Biochemist: Which surface does this minibinder cover on its target, 30S ribosomal protein S11 from Amniota?

Target: MEGDKHKEALYLFKAGHWNQCHKLIIRHLASDAIINENYNYLKGFLEDLSPPERSTLIQDWDTAGLVYLDYIRVIEMLDRIQQLDCSAYELERLHTKVTSLCNRIEQIQCHNAKDRLAQSDMAKRVANLLRVVLSLQHSPEPASDSTPDVQRVPLRLLAPHIGRLPMPEDYALEELRSLTQSYLRELTVVTQ

Starting binder: DLKEEIIEDARIFFKAYKRIFQRRAKRGEDNGDDGALAEEIIFAFKRFLKILGPDAEEIVESL

Folding the sequences together gives this model.
Amino acid sequence: MEGDKHKEALYLFKAGHWNQCHKLIIRHLASDAIINENYNYLKGFLEDLSPPERSTLIQDWDTAGLVYLDYIRVIEMLDRIQQLDCSAYELERLHTKVTSLCNRIEQIQCHNAKDRLAQSDMAKRVANLLRVVLSLQHSPEPASDSTPDVQRVPLRLLAPHIGRLPMPEDYALEELRSLTQSYLRELTVVTQ
Amino acid sequence: DLKEEIIEDARIFFKAYKRIFQRRAKRGEDNGDDGALAEEIIFAFKRFLKILGPDAEEIVESL
């Protein structure tokens, strides 16, 4: 059962078997954590493995454990930014991290349908995160009157990521269609 | 200029569509609906660019 796998991962970690601990977490625990949005166990293990003295001994860390860890971290970063007034610097830093994730999620090795579902969920979420970050960076001025600042979100920047990310194709096509319609709507307003 | 910018943006969007269509075709899935969608999007860009000037329509057909 999965409870036995959590216990086994803990014993491997306490015994200093970083690589084996990582493999067990990625193979048996990560996808459930992603699908159920229960990040606490996964984040805890991955943060404990992340110091260089441990992670340099982990095979495939950069394309497995680190991808999941960065995913959880950007979700938390966005939640904090939406609760607090944030600087343009912090938004740009988040933008860079989310864009990096868009390019890395396809590297996750999928061995079964659960892994593919988790990867798909991550892809959808990261695309949404990028959209939100771009919207925050291009928010209209808080003008109370005359400047109808047409939404200047550079929607063309989302399209390549939606095309690459490992999400269901029908979902991706619907997102691209929605983006295309929004783009053309914005052009209509600009060109009146 | 604005016309050139819109054409370049159209190329960006179509590249993304084509990538998805290629994955579906690689799996042997029916992409007859994909062709219809591609034509719909091309038509939408052509209609819009027609408002800006006739020359833009010819350029979009090169997509």
């Amino acid at each position: 059962m999965e409870g036995d796998k959590h216990k086994e991962a803990l014993y491997l970690f306490k015994a200093g078997h970083w690589n084996q601990c990582h493999k067990l977490i990625i193979r048996h625990l990560a996808s459930d954590a992603i699908i159920n949005e229960n990040y606490n166990y996964l984040k805890g293990f991955l943060e404990d493995l992340s110091p260089p003295e441990r992670s340099t001994l982990i095979q495939d860390w950069d394309t497995a454990g680190l991808v999941y860890l960065d995913y959880i971290r950007v979700i938390e970063m966005l939640d904090r930014i939406q609760q607090l007034d944030c600087s343009a610097y912090e938004l740009e830093r988040l933008h860079t991290k989310v864009t990096s994730l868009c390019n890395r999620i396809e590297q996750i090795q999928c061995h079964n349908a659960k892994d593919r579902l988790a990867q798909s969920d991550m892809a959808k979420r990261v695309a949404n995160l990028l959209r939100v970050v771009l919207s925050l960076q291009h928010s209209p001025e808080p003008a109370s009157d005359s400047t109808p600042d047409v939404q200047r979100v550079p929607l063309r920047l989302l399209a390549p990521h939606i095309g690459r990310l490992p999400m269901p194709e029908d979902y991706a096509l619907e997102e691209l269609r929605s983006l295309t319609q929004s783009y053309l709507r914005e052009l209509t307003v600009v060109t009146q | 200029d604005l016309k050139e910018e819109i054409i370049e943006d159209a190329r960006i969007f179509f590249k993304a569509y084509k990538r998805i269509f290629q994955r579906r075709a690689k799996r042997g899935e029916d992409n007859g609906d994909d062709g219809a969608l591609a034509e719909e999007i091309i038509f939408a860009f052509k209609r819009f660019l027609k408002i800006l000037g006739p020359d833009a329509e010819e350029i979009v057909e090169s997509l």

Structural biologist: Two binder helices cover a largely helical stretch near the target's C-terminus, where hydrophobic side chains lie among charged ones. Every structure and binding change here is a computed prediction, not an observation.

Biochemist: The first step is L37M, in the binder's second helix, where leucine touches target L173 and R177. What consequence do you predict?

Structural biologist: Probably no change in engagement. Methionine keeps only the L173 contact, so the other seems dispensable. We retain leucine.

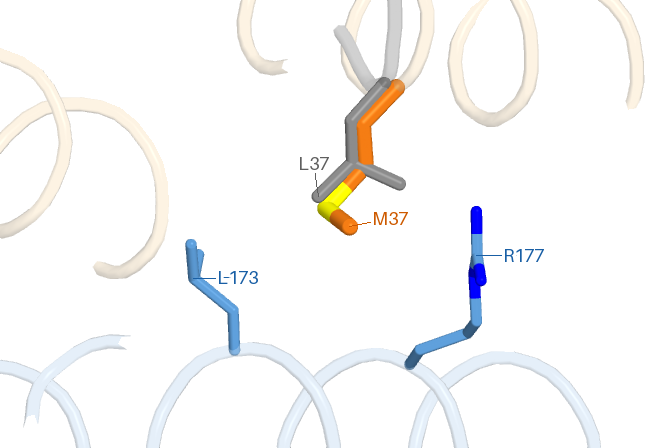
L37M is shown with the old side chain gray, the new one orange, and target L173 and R177 blue. Here and below, any dashes link polar atoms that lie close in one sampled model; a bond that most other predictions lack is treated as absent in the text.

Biochemist: In the first helix, I6 touches target L187. Binder Y17 lies against target L173 and L176, hydrogen-bonding to T180 and the backbone of L176 and R177. Does I6V with Y17F damage the interface?

Structural biologist: No, it likely benefits binding, and this becomes the best design so far. Both positions keep their packing, though the hydrogen bonds disappear and binder F48 leaves target T191. Perhaps the hydroxyl costs more to bury than its bonds repay, but either swap could be responsible.

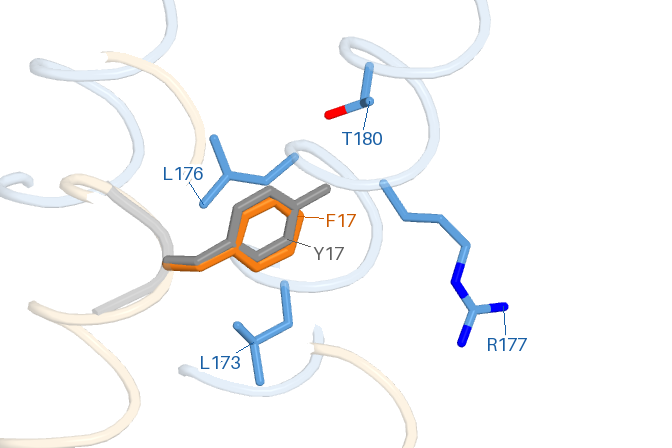
Y17F is shown with target L173, L176, R177 and T180.

Biochemist: Binder E5 forms a salt bridge with target R152, and binder I41 touches target T180. With E5D and I41V, which way would binding move?

Structural biologist: Probably nowhere, so neither stays. D5 loses the bridge and grazes target Y183, while V41 hardly reaches T180. The original contacts may contribute little.

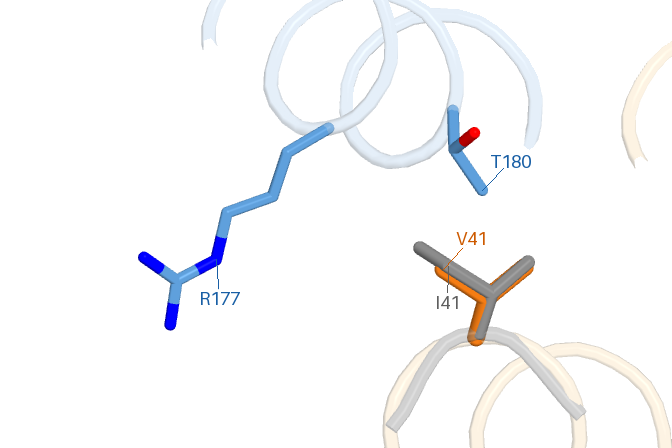
I41V is shown with target R177 and T180.

Biochemist: Binder R23 hydrogen-bonds to the target's G163 backbone, and binder F48 rests on target L184 and L187. Predict the effect of R23L with F48M.

Structural biologist: Probably much weaker engagement, so both are dropped. No reliable bound arrangement emerges. Losing either the hydrogen bond or the aromatic packing could be responsible.

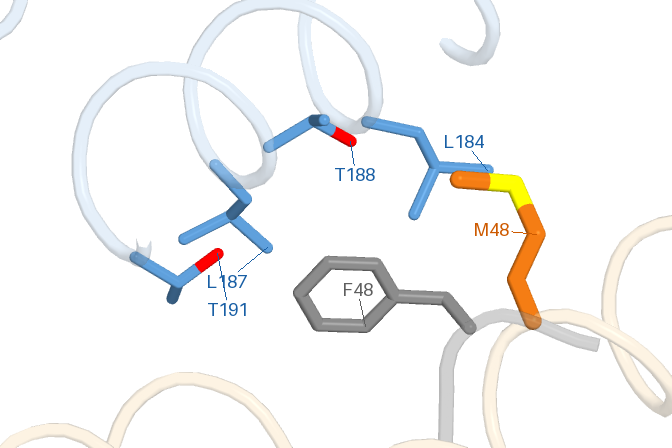
F48M is overlaid on the earlier pose with target L184, L187, T188 and T191.

Biochemist: Binder R19 touches target G163 and the like-charged R164. Binder R24 touches target E169 and pairs with D170. Does R19V with R24N hurt?

Structural biologist: Yes, binding likely suffers greatly, and neither is kept. The binder's placement becomes uncertain. Asparagine cannot replace a salt bridge, but the valine may matter too.

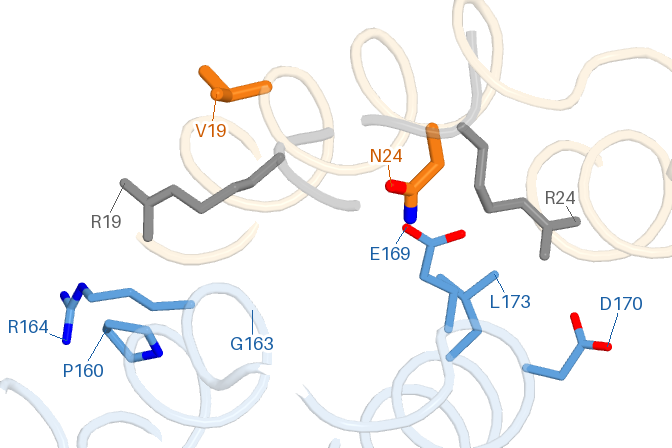
R19V and R24N are overlaid on the earlier pose with target P160, G163, R164, E169, D170 and L173.

Biochemist: Binder E5 pairs with target R152, while binder D9 bridges to target R156 and hydrogen-bonds to Y183. Where would E5P with D9E send binding?

Structural biologist: Sharply downward, most likely, with no dependable pose, so both are discarded. Proline may disturb the first helix, or the longer glutamate may misalign the polar contacts.

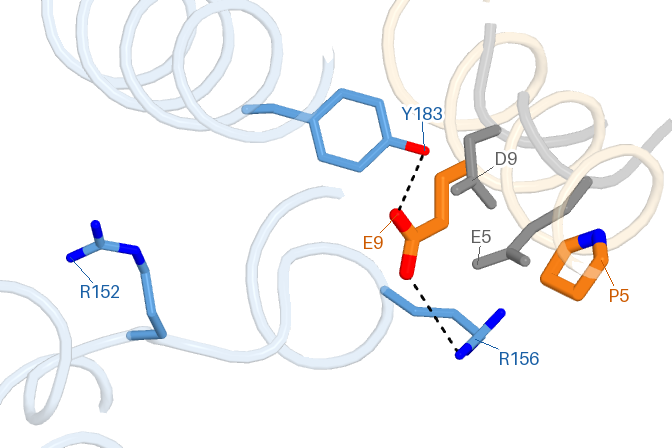
D9E and E5P are shown with target R152, R156 and Y183.

Biochemist: Binder R27 forms a salt bridge with target E169. What do you expect from R27K?

Structural biologist: Probably unchanged engagement, so arginine stays. Lysine preserves the bridge, and binder I20 gains contact with target L176. Either positive side chain seems adequate.

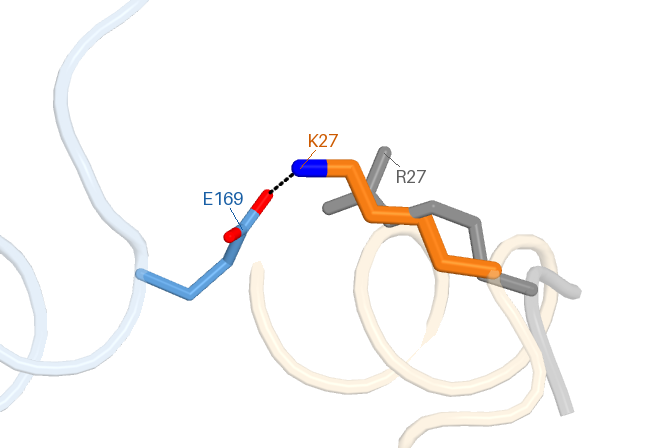
R27K is shown with target E169.

Biochemist: D30, in a binder loop, has no lasting target contact. Does D30F harm the interface?

Structural biologist: No, binding likely improves, and the swap joins the best design so far. F30 makes no lasting contact either, but binder R24 gains a salt bridge to target E169. The effect may be indirect, since the loop residue's own contacts don't explain it.

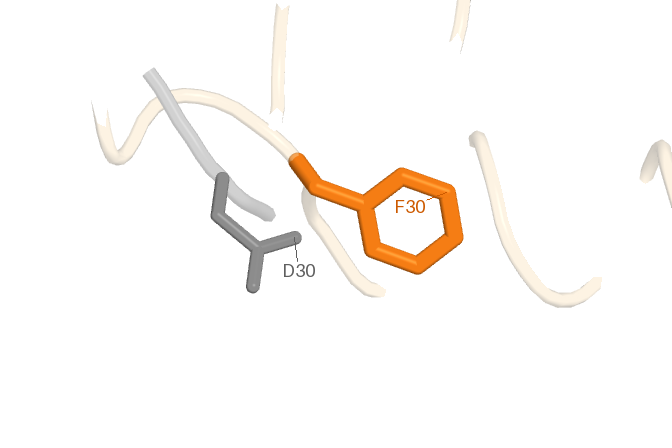
D30F is shown with no target residue close enough to draw.

Biochemist: Binder I20 nestles among target G163, E169, A172 and L173, and binder F21 also touches L173. If we add I20V and F21L, how does binding move?

Structural biologist: Far downward, most likely, so neither is adopted. Both keep their partners. Binder R24 loses its bridge to target E169, binder E29 no longer sits near that like charge, and binder R19 gains contact with target G163. Smaller side chains may fill the space less well, though their separate effects are unknown.

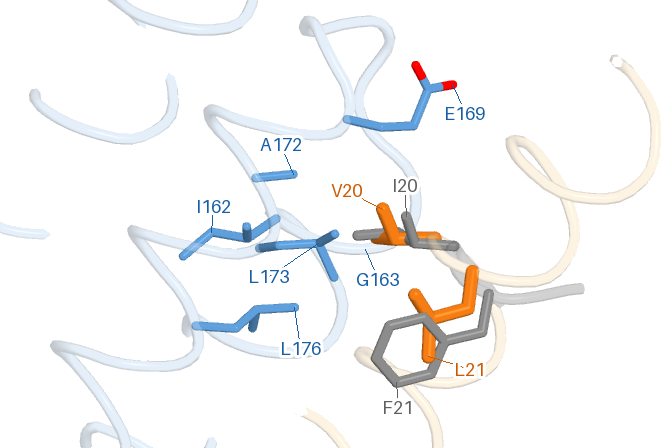
I20V and F21L are shown with target I162, G163, E169, A172, L173 and L176.

Biochemist: A16, in the binder's first helix, sits against target A159 and L176. What is your prediction for A16V?

Structural biologist: Probably much weaker engagement, so alanine stays. The variant has no convincing pose. I infer that the helices approach too closely to admit a branched side chain.

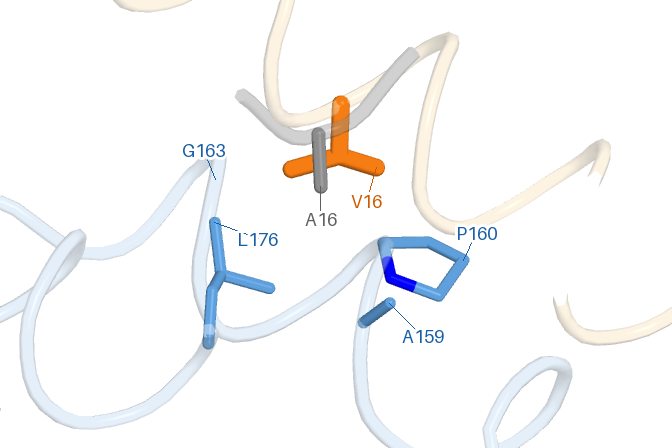
A16V is shown with target A159, P160, G163 and L176.

Biochemist: Is A16V damaging alongside F48S, which replaces the binder's ring on target L184 and L187?

Structural biologist: Yes, binding likely suffers badly, again without a trustworthy pose, and both are dropped. A16V alone does that, so we learn little about serine.

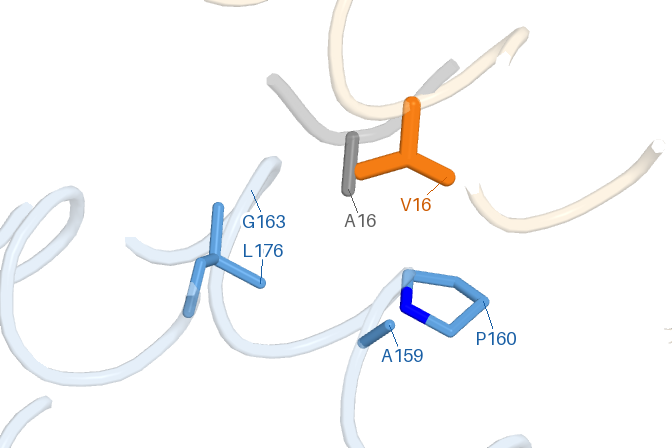
A16V is overlaid on the earlier pose with target A159, P160, G163 and L176.

Biochemist: Suppose the best design so far takes I20P, at the position touching target G163, E169, A172 and L173. Which way does binding go?

Structural biologist: Steeply downward, most likely, so it is set aside. The docking becomes uncertain. Proline lacks the backbone hydrogen that a helix uses for bonding and may distort this one.

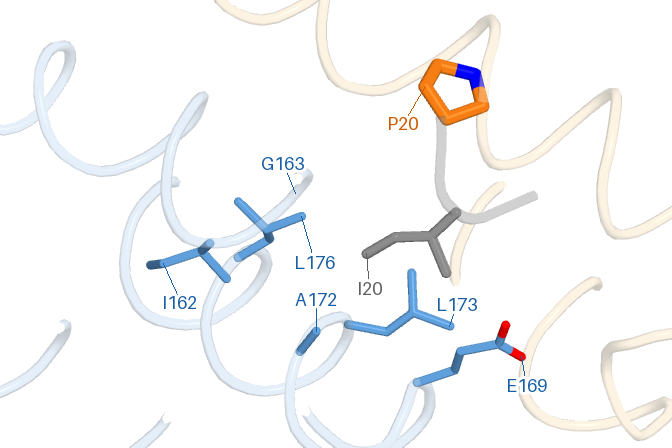
I20P is overlaid on the earlier pose with target I162, G163, E169, A172, L173 and L176.

Biochemist: And what would I20F do amid those same neighbours?

Structural biologist: Probably weaken engagement greatly, so isoleucine remains. There is no reliable pose to inspect, but the ring may be too bulky for a site that suits isoleucine's shape.

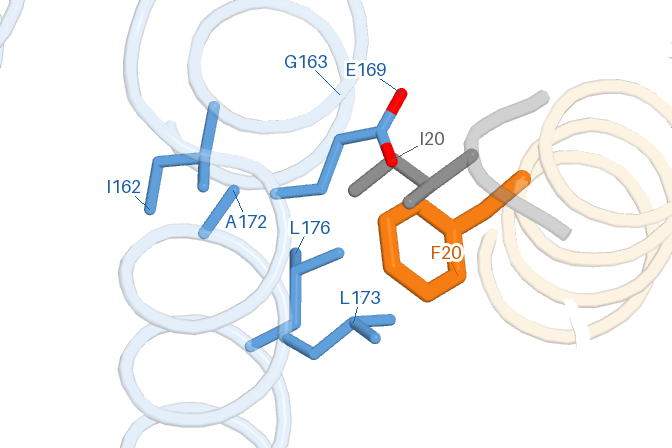
I20F is overlaid on the earlier pose with target I162, G163, E169, A172, L173 and L176.

Biochemist: F45, in the binder's second helix, covers target T180, Y183 and L184. Does F45I damage the interface?

Structural biologist: Yes, binding likely suffers, and we keep phenylalanine. Isoleucine only brushes L184, although binder F13 gains contact with target L155. Spanning this patch seems to need the ring's reach.

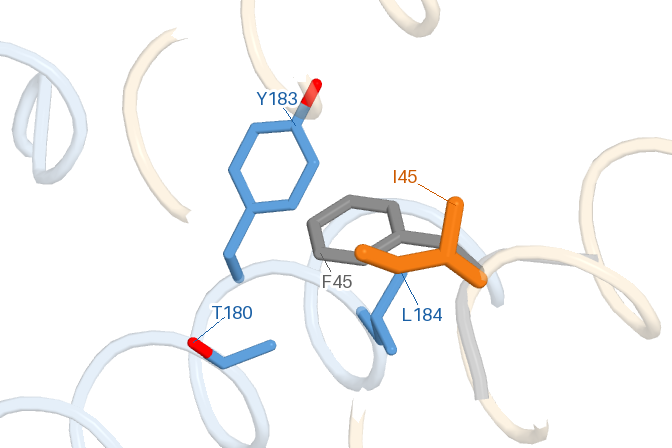
F45I is shown with target T180, Y183 and L184.

Biochemist: Binder F13 contacts target R156, A159, L179, T180 and Y183, and binder R23 now pairs with target E169. Where would F13K with R23P take binding?

Structural biologist: Far downward, most likely, so neither carries forward. No credible complex emerges. Burying lysine's charge, losing the salt bridge or putting proline in the helix could each contribute.

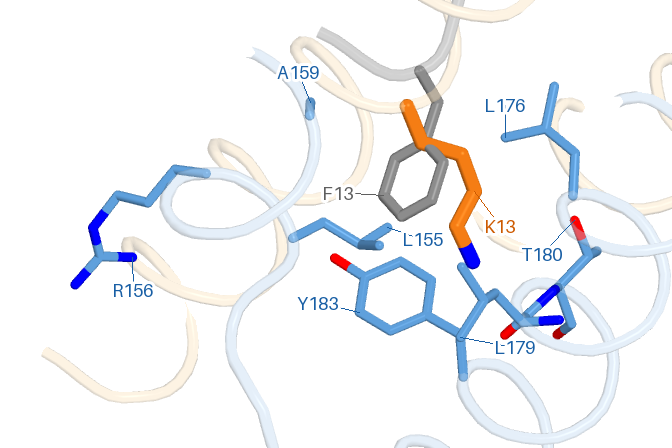
F13K is shown with target L155, R156, A159, L176, L179, T180 and Y183.

Biochemist: Binder R19 lies against target R164. Predict the consequence of R19F.

Structural biologist: Probably much weaker engagement, with no settled placement, so arginine stays. Both variants with a hydrophobic residue here fare poorly, suggesting a preference for something polar and flexible, though the contacts don't show why.

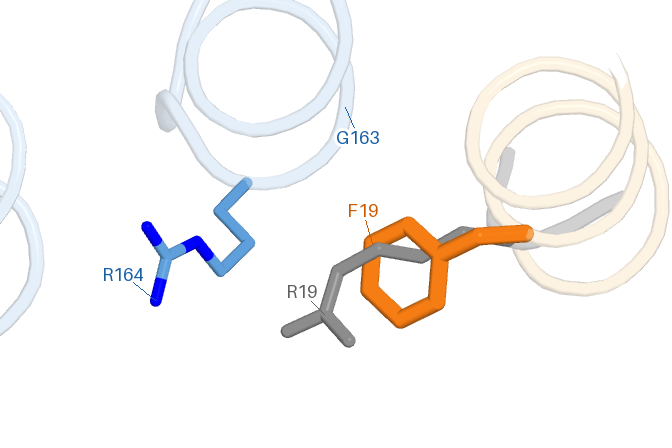
R19F is shown with target G163 and R164.

Biochemist: L52, in the binder's second helix, now has no persistent target contact. Does L52Y hurt?

Structural biologist: No, binding likely holds. Tyrosine finds no stable partner either, which may explain the tolerance. Leucine is retained.

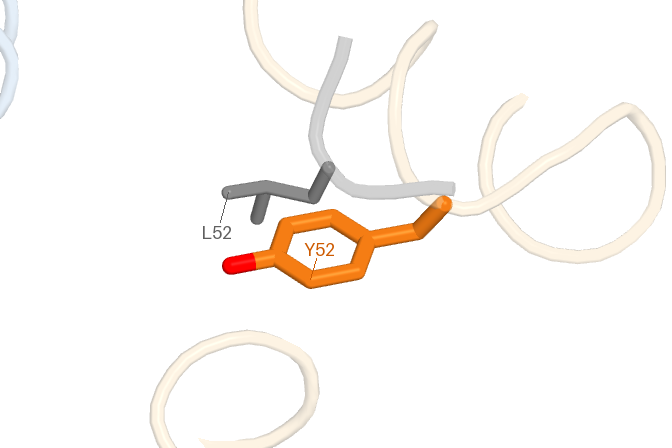
L52Y is shown with the old binder overlaid on the new pose and no target residue close enough to draw.

Biochemist: Which design comes out best overall?

Structural biologist: The one carrying I6V, Y17F and D30F, which has a confidently modelled interface and is predicted to bind far better than the start.

Its sequence: DLKEEVIEDARIFFKAFKRIFQRRAKRGEFNGDDGALAEEIIFAFKRFLKILGPDAEEIVESL

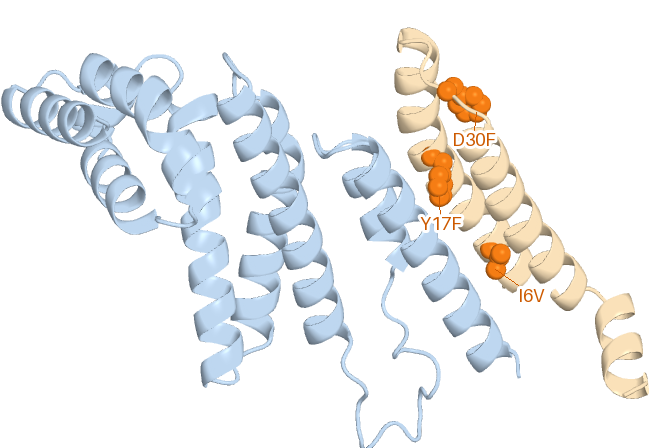
The final complex shows the target pale blue, the binder pale orange, and side chains differing from the start as orange spheres.

Biochemist: So what does this target want from a binder?

Structural biologist: The predictions favor a closely fitted hydrophobic face: small A16, branched I20, and aromatic F45 across target T180, Y183 and L184. Binder F13, F17, F21 and F48 complete that face, though no step isolates them.

Around it, the favored design matches charges. Binder D9 and E40 meet target R156 and R177, respectively, while binder R23, R24 and R27 face the target's acidic E169 and D170 patch, with lysine also acceptable at 27. The predictions also favor arginine at binder position 19 and phenylalanine at loop position 30. They argue against extra bulk at 16 or 20, shrinking 20 and 21 together, removing the ring at 45, and proline in the first helix.